An exposed stretch of β-strands is an awkward surface to bind, because greasy side chains that favor burial sit beside charges that need water or a partner. This site on the DUF4936 domain-containing protein from Polynucleobacter has that mixture, spread over strands and adjoining loops. The binder is a 91-residue helical minibinder, and each mutant is compared with the current lead. All structures and outcomes here are computed, not measured, so real binding may differ.

Target: MNLYVYYKFLVDELPGVSSVVQRVQEQLAKEFPGLEFDLLKRPNKDDAGRETWMEIYILSDAVLPQFRLRLDQLALEEGLPHPRLNELFVPIDS

Starting binder: SLTEAEKDAIRLPIIRRLLDEVVREKGDPELARNLYASAPDIHEQLLGIWREAAAQGKTEAEIQEIVRESINQIAEFYQAMLERERRRRGQ

A model of the two together, with the target as the first chain:
Amino acid sequence: MNLYVYYKFLVDELPGVSSVVQRVQEQLAKEFPGLEFDLLKRPNKDDAGRETWMEIYILSDAVLPQFRLRLDQLALEEGLPHPRLNELFVPIDS
Amino acid sequence: SLTEAEKDAIRLPIIRRLLDEVVREKGDPELARNLYASAPDIHEQLLGIWREAAAQGKTEAEIQEIVRESINQIAEFYQAMLERERRRRGQ
Repeated sequence: MNLYVYYKFLVDELPGVSSVVQRVQEQLAKEFPGLEFDLLKRPNKDDAGRETWMEIYILSDAVLPQFRLRLDQLALEEGLPHPRLNELFVPIDS
Repeated sequence: SLTEAEKDAIRLPIIRRLLDEVVREKGDPELARNLYASAPDIHEQLLGIWREAAAQGKTEAEIQEIVRESINQIAEFYQAMLERERRRRGQ
């Protein structure tokens, strides 16, 4: 299962968010063995000066419900940008 | 007082209208088909965003703007995926 979580925000209003996301991702990797993850952004800001970030998570279907609850809890606790939009995909050959 | 299901029943027609407006503005029939094929999941996500913003005390006007912006972001995500698929197909 490939979970994509994305959002837009003004980086200057939330300095240090990349370090926070990295800590959240590292914590989730400890709690969910075998988690693959990444953090990406669009190369350019939008007309409002916002950056667009995308968190990527690859994990088994079996743990996805528990993972989503834990991710949402950590994102709330750490004050990550919101709303957080998400899409769930499977590999084409799965 | 209204249950959450009754509140969602009031919110959903508004969400549908906002989605239709964004789809019309984009003017891409293949994008529209992909968005509407996923409409139940998109509606559920947008209802969740509505509920969260309402719990934060935002006005209905503020919430509708948040929802419209979220639809724009969802449409941009679908457009990026569609462009990737178009390149894979050689179109």

## Mutant 1: Q45R

Gln45, on binder helix 2, lies against target Asn86 and hydrogen-bonds to its backbone. The Q45R mutant is predicted to engage the target less strongly than the starting binder. No reliable bound arrangement emerges, but arginine plausibly cannot reproduce the amide's hydrogen-bond geometry.

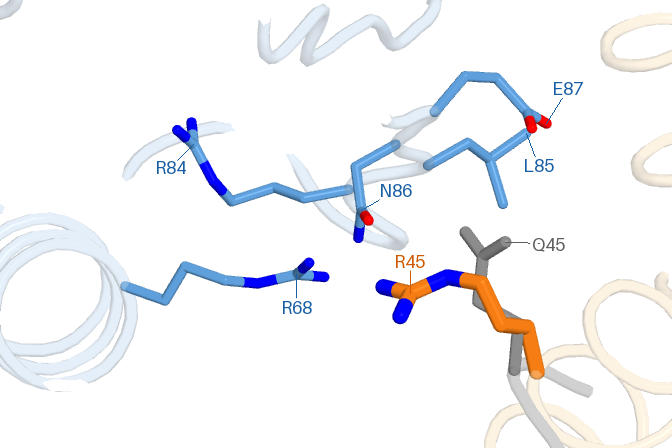
Q45R, with the old side chain gray, the new one orange, and target Arg68, Arg84, Leu85, Asn86 and Glu87 blue. Dashes in these pictures mark polar contacts in a single prediction; the text follows the consensus of the predictions, so the two can differ.

## Mutant 2: Y78H

Tyr78, on binder helix 3, rests on target Glu87 and hydrogen-bonds to it. With Y78H, modelled binding holds about steady, and the lead is unchanged. Histidine loses the packing but keeps the hydrogen bond, suggesting that the polar interaction matters more than ring size.

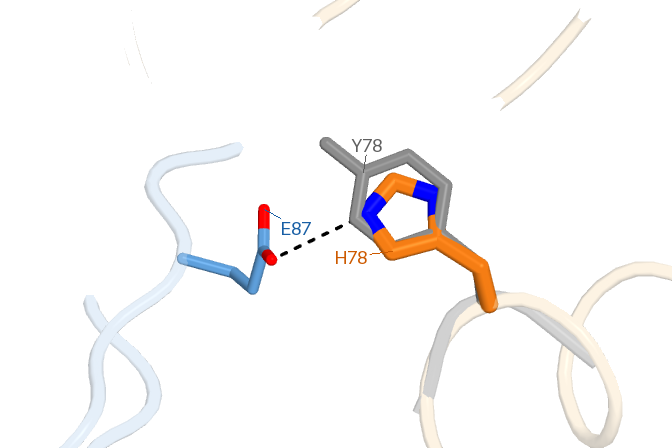
Y78H beside target Glu87.

## Mutant 3: I49K

Ile49, on binder helix 2, sits against Pro83 in a target loop. When I49K is applied, binding is expected to weaken. The pose is too uncertain to assign contacts, though proline's nonpolar ring would offer little to compensate a lysine for lost water.

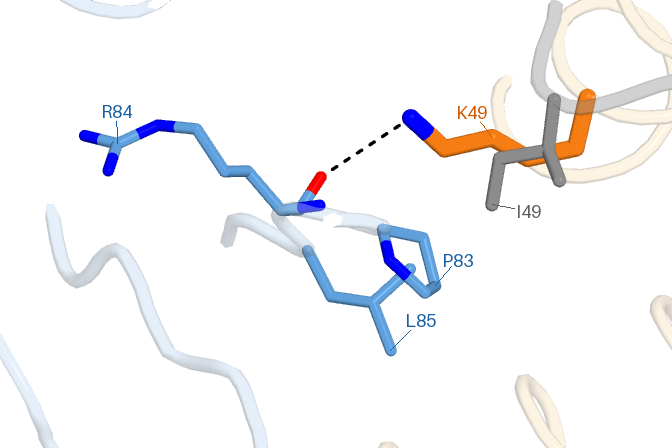
I49K with target Pro83, Arg84 and Leu85.

## Mutant 4: F77K

Phe77, on binder helix 3, nestles among the target's strand residues Tyr4, Tyr6, Met54, Glu87 and Phe89. If F77K goes ahead, the current lead is predicted to remain the better binder. The mutant cannot be placed with confidence. Lysine could in principle pair with Glu87, but that probably cannot repay removing a ring from a largely aromatic patch.

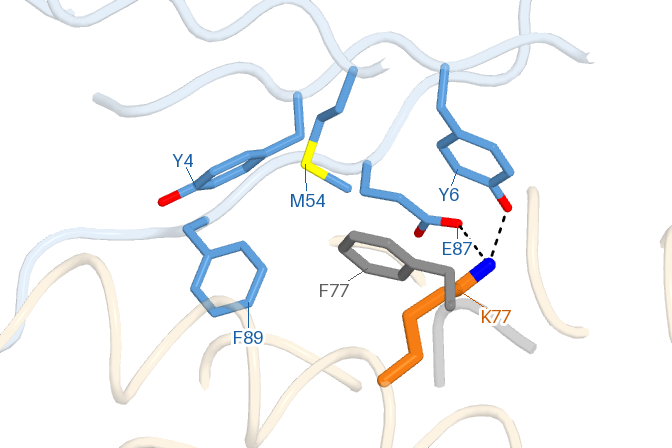
F77K among target Tyr4, Tyr6, Met54, Glu87 and Phe89.

## Mutant 5: Y78R

Y78R replaces the binder tyrosine that touches and hydrogen-bonds to target Glu87. This one is a keeper, predicted to bind better, and it becomes the current lead. Arg78 still lies against Glu87 and now forms a salt bridge with it. Since neutral tyrosine and histidine fare alike, the complementary charge is the likely advantage.

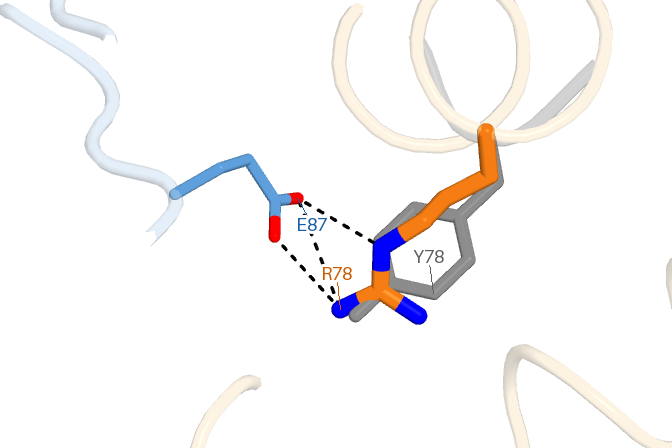
Y78R beside target Glu87.

## Mutant 6: F77V

With Arg78 carried forward, F77V puts a small branched side chain where the binder's ring meets the target's aromatic patch. Under this substitution, computed affinity falls steeply, and no dependable pose results. Valine is hydrophobic, but it is presumably too short to cover the patch, and it is also a modest helix former.

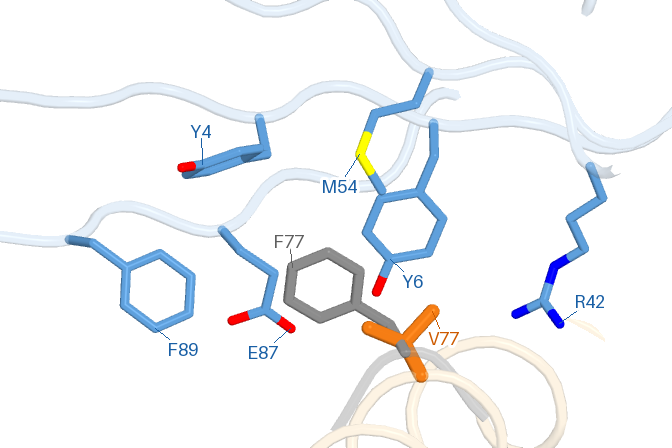
F77V with target Tyr4, Tyr6, Arg42, Met54, Glu87 and Phe89.

## Mutant 7: F77M

F77M swaps the same ring, seated against the target's aromatics and Met54, for a flexible nonpolar chain. The mutant is predicted to engage the target far less strongly than the current lead, and its placement is uncertain. Taken with valine, this suggests that greasiness alone is insufficient and that the flat, rigid shape matters.

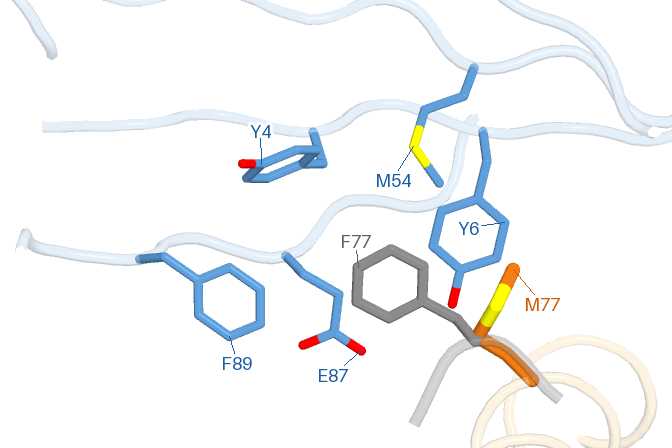
F77M among target Tyr4, Tyr6, Met54, Glu87 and Phe89.

## Mutant 8: I49Q

I49Q puts a neutral amide where binder Ile49 touches target Pro83. Modelled binding drops sharply, leaving no trustworthy complex to inspect. Lysine's charge is therefore unlikely to be the whole problem at this position. Both replacements are long, flexible and polar, whereas proline probably suits a compact hydrocarbon partner.

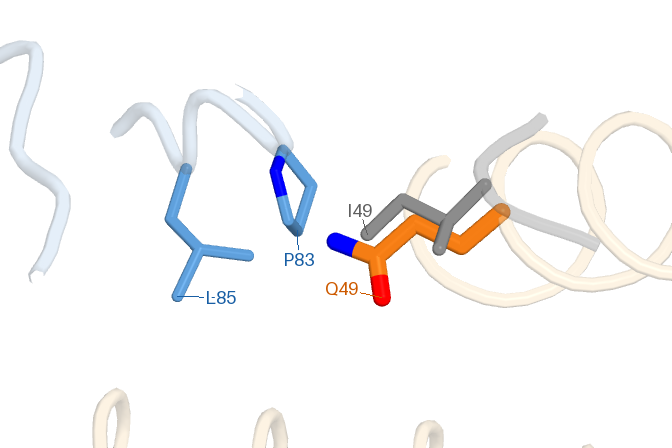
I49Q with target Pro83 and Leu85.

## Mutant 9: E76Y

Glu76, on binder helix 3, forms a salt bridge with target Lys8. With E76Y in place, the hold on the target is expected to loosen. Tyrosine gives up the bridge and leans on target Arg42 instead. Aromatic rings can pair well with arginine, but here that contact seems worth less than the charge pair.

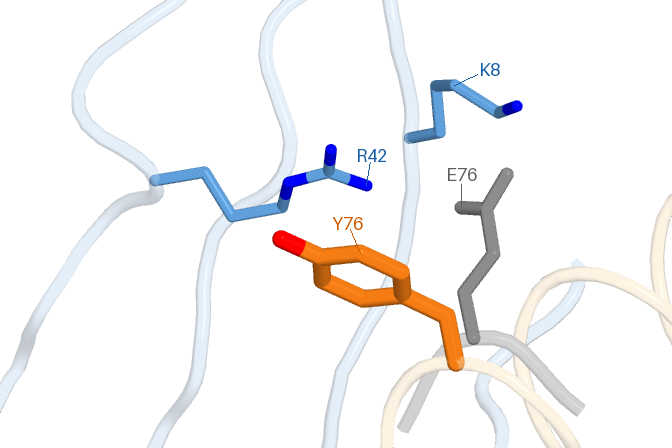
E76Y with target Lys8 and Arg42.

## Mutant 10: F77D

F77D places a short acid where binder Phe77 contacts the target's aromatics, Met54 and Glu87. If it goes ahead, the current lead is predicted to be much the better binder. The bound geometry is unresolved. Likely costs include losing the ring, stripping water from a carboxylate and bringing that charge near Glu87.

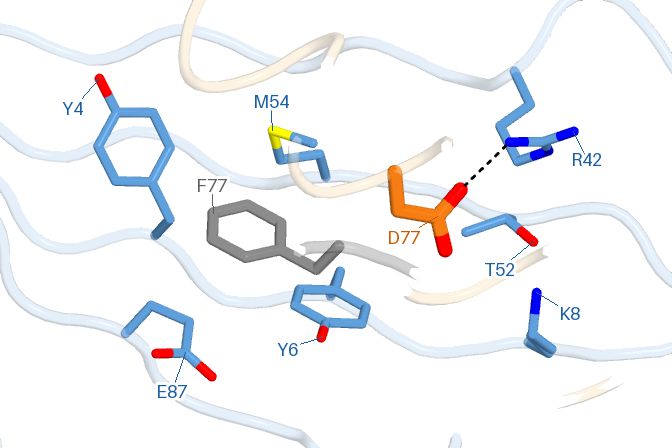
F77D with target Tyr4, Tyr6, Lys8, Arg42, Thr52, Met54 and Glu87.

## Mutant 11: E69P

Glu69, on binder helix 3, makes a salt bridge to Arg50 in a target loop. E69P is one to drop, with weaker predicted binding. Pro69 keeps no consistent contact with the target. The lost bridge may be explanation enough, although proline also lacks a backbone NH and could distort the helix.

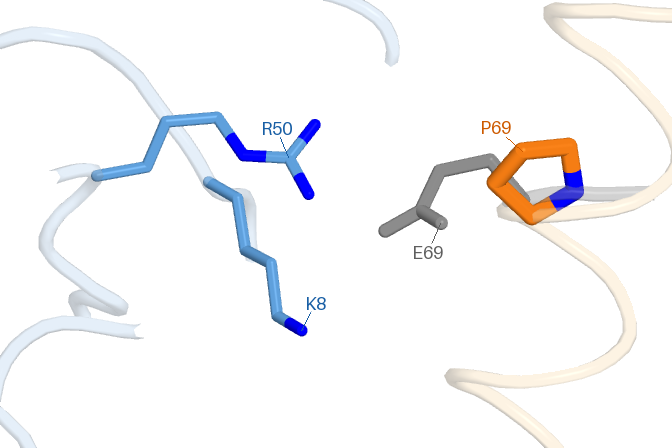
E69P with target Lys8 and Arg50.

## Mutant 12: E69D

E69D shortens the binder acid that pairs with target Arg50 by one methylene. Under this substitution, computed affinity moves upward, and Asp69 joins Arg78 in the current lead. The salt bridge persists, so the contacts alone do not explain the gain. Perhaps the shorter chain gives up less freedom on pairing.

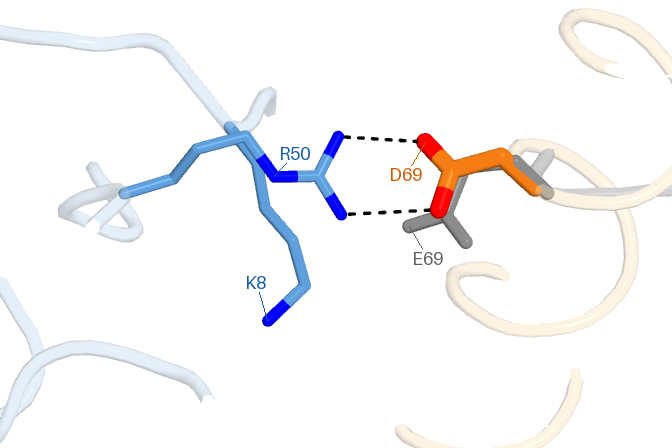
E69D with target Lys8 and Arg50.

## Mutant 13: I49V

I49V trims a carbon from the binder isoleucine resting on target Pro83. The mutant is predicted to engage the target more strongly than the current lead, so Val49 is carried forward too.

Valine keeps the Pro83 contact and, unlike lysine or glutamine, stays branched and nonpolar. Elsewhere, binder Gln45 gains a further hydrogen bond to target Asn86, while binder Ile74 loses touch with target Leu85. The smaller residue may let helix 2 settle into a better position for hydrogen bonding.

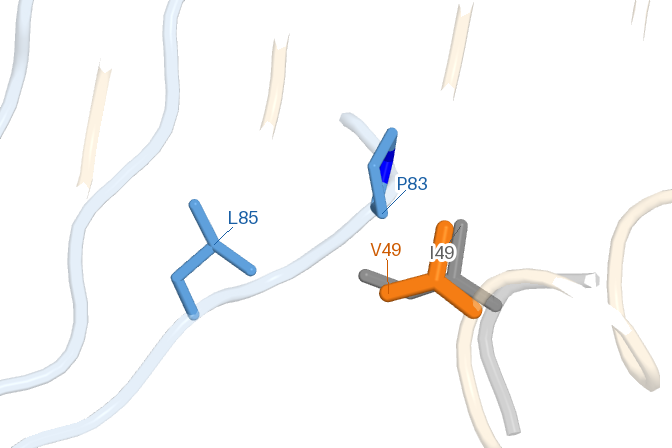
I49V with target Pro83 and Leu85.

## Mutant 14: Q45V

In the current lead, Gln45 lies against target Leu85 and hydrogen-bonds to both the backbone and side chain of target Asn86. With Q45V, modelled binding plunges. Valine only grazes those residues, and the likely reason for the loss is that it has neither glutamine's reach nor its hydrogen-bonding groups.

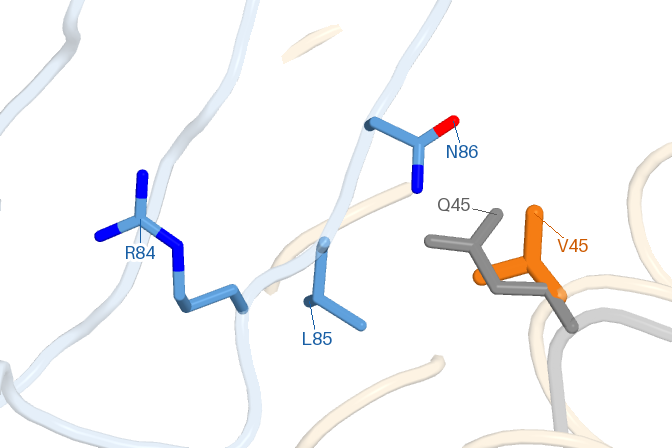
Q45V with target Arg84, Leu85 and Asn86.

## Mutant 15: Q45W

Q45W installs a bulky indole where the binder's glutamine meets target Leu85 and Asn86. When it is applied, binding is expected to weaken greatly, and no convincing pose is found. Tryptophan and arginine side chains can both donate hydrogen bonds, so this position probably needs the particular fit of a slim amide that can also accept them.

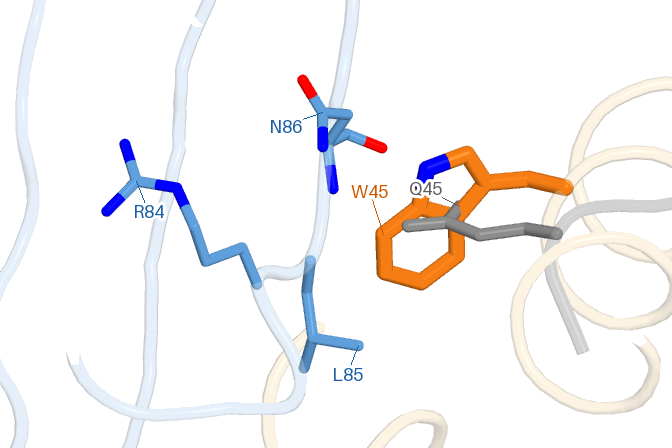
Q45W with target Arg84, Leu85 and Asn86.

## Mutant 16: I66R

Ile66, on binder helix 3, shares target Pro83 with binder Val49. If I66R goes ahead, the current lead is predicted to stay the stronger binder. Arginine still touches Pro83, but binder Gln45 loses its packing against target Leu85 and its bond to the target's Asn86 side chain. Binder Gln73 also loses a hydrogen bond to the backbone of target Lys8. The larger, charged residue may be nudging the whole interface out of alignment.

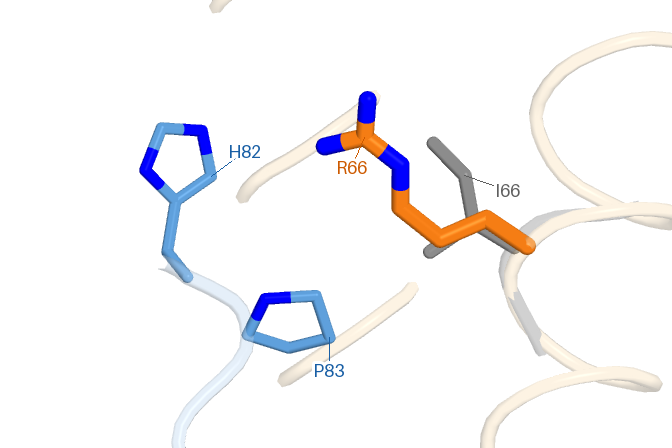
I66R with target His82 and Pro83.

## What this target wants

The best design in the series combines I49V, E69D and Y78R. It is predicted to bind far better than the starting binder, and its interface is modelled with confidence.

Final binder: SLTEAEKDAIRLPIIRRLLDEVVREKGDPELARNLYASAPDIHEQLLGVWREAAAQGKTEAEIQEIVRDSINQIAEFRQAMLERERRRRGQ

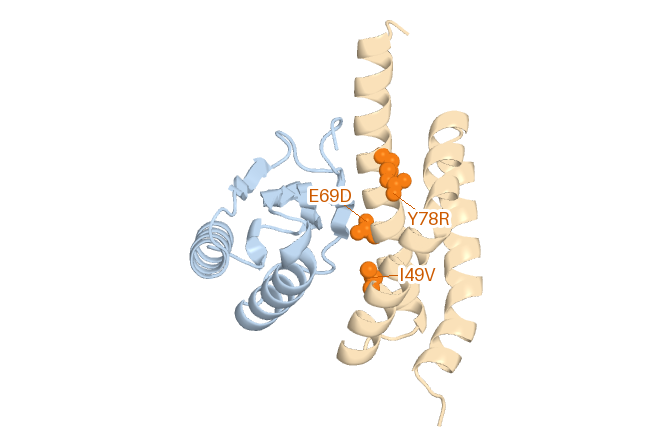
The final complex, with the target pale blue, the binder pale orange, and the side chains changed by I49V, E69D and Y78R as orange spheres.

The predictions favor keeping Phe77 on the target's patch of Tyr4, Tyr6, Met54 and Phe89, and Gln45 hydrogen-bonded to target Asn86. Against target Pro83 they prefer branched hydrocarbons, with valine at binder position 49 and isoleucine at 66. Around these, they favor matched charges: binder Asp69 with target Arg50, binder Glu76 with target Lys8, and binder Arg78 with target Glu87.

Binder Glu52 also touches target His82, binder Ser70 meets target Leu85, and binder Gln73 spans target Tyr6, Lys8 and Leu85, but preferences at these positions are untested.

On the binder, the predictions argue against nonaromatic replacements at 77, giving up the amide at 45, long polar side chains at 49 or 66, proline at 69, and trading the salt bridge at 76 for aromatic packing.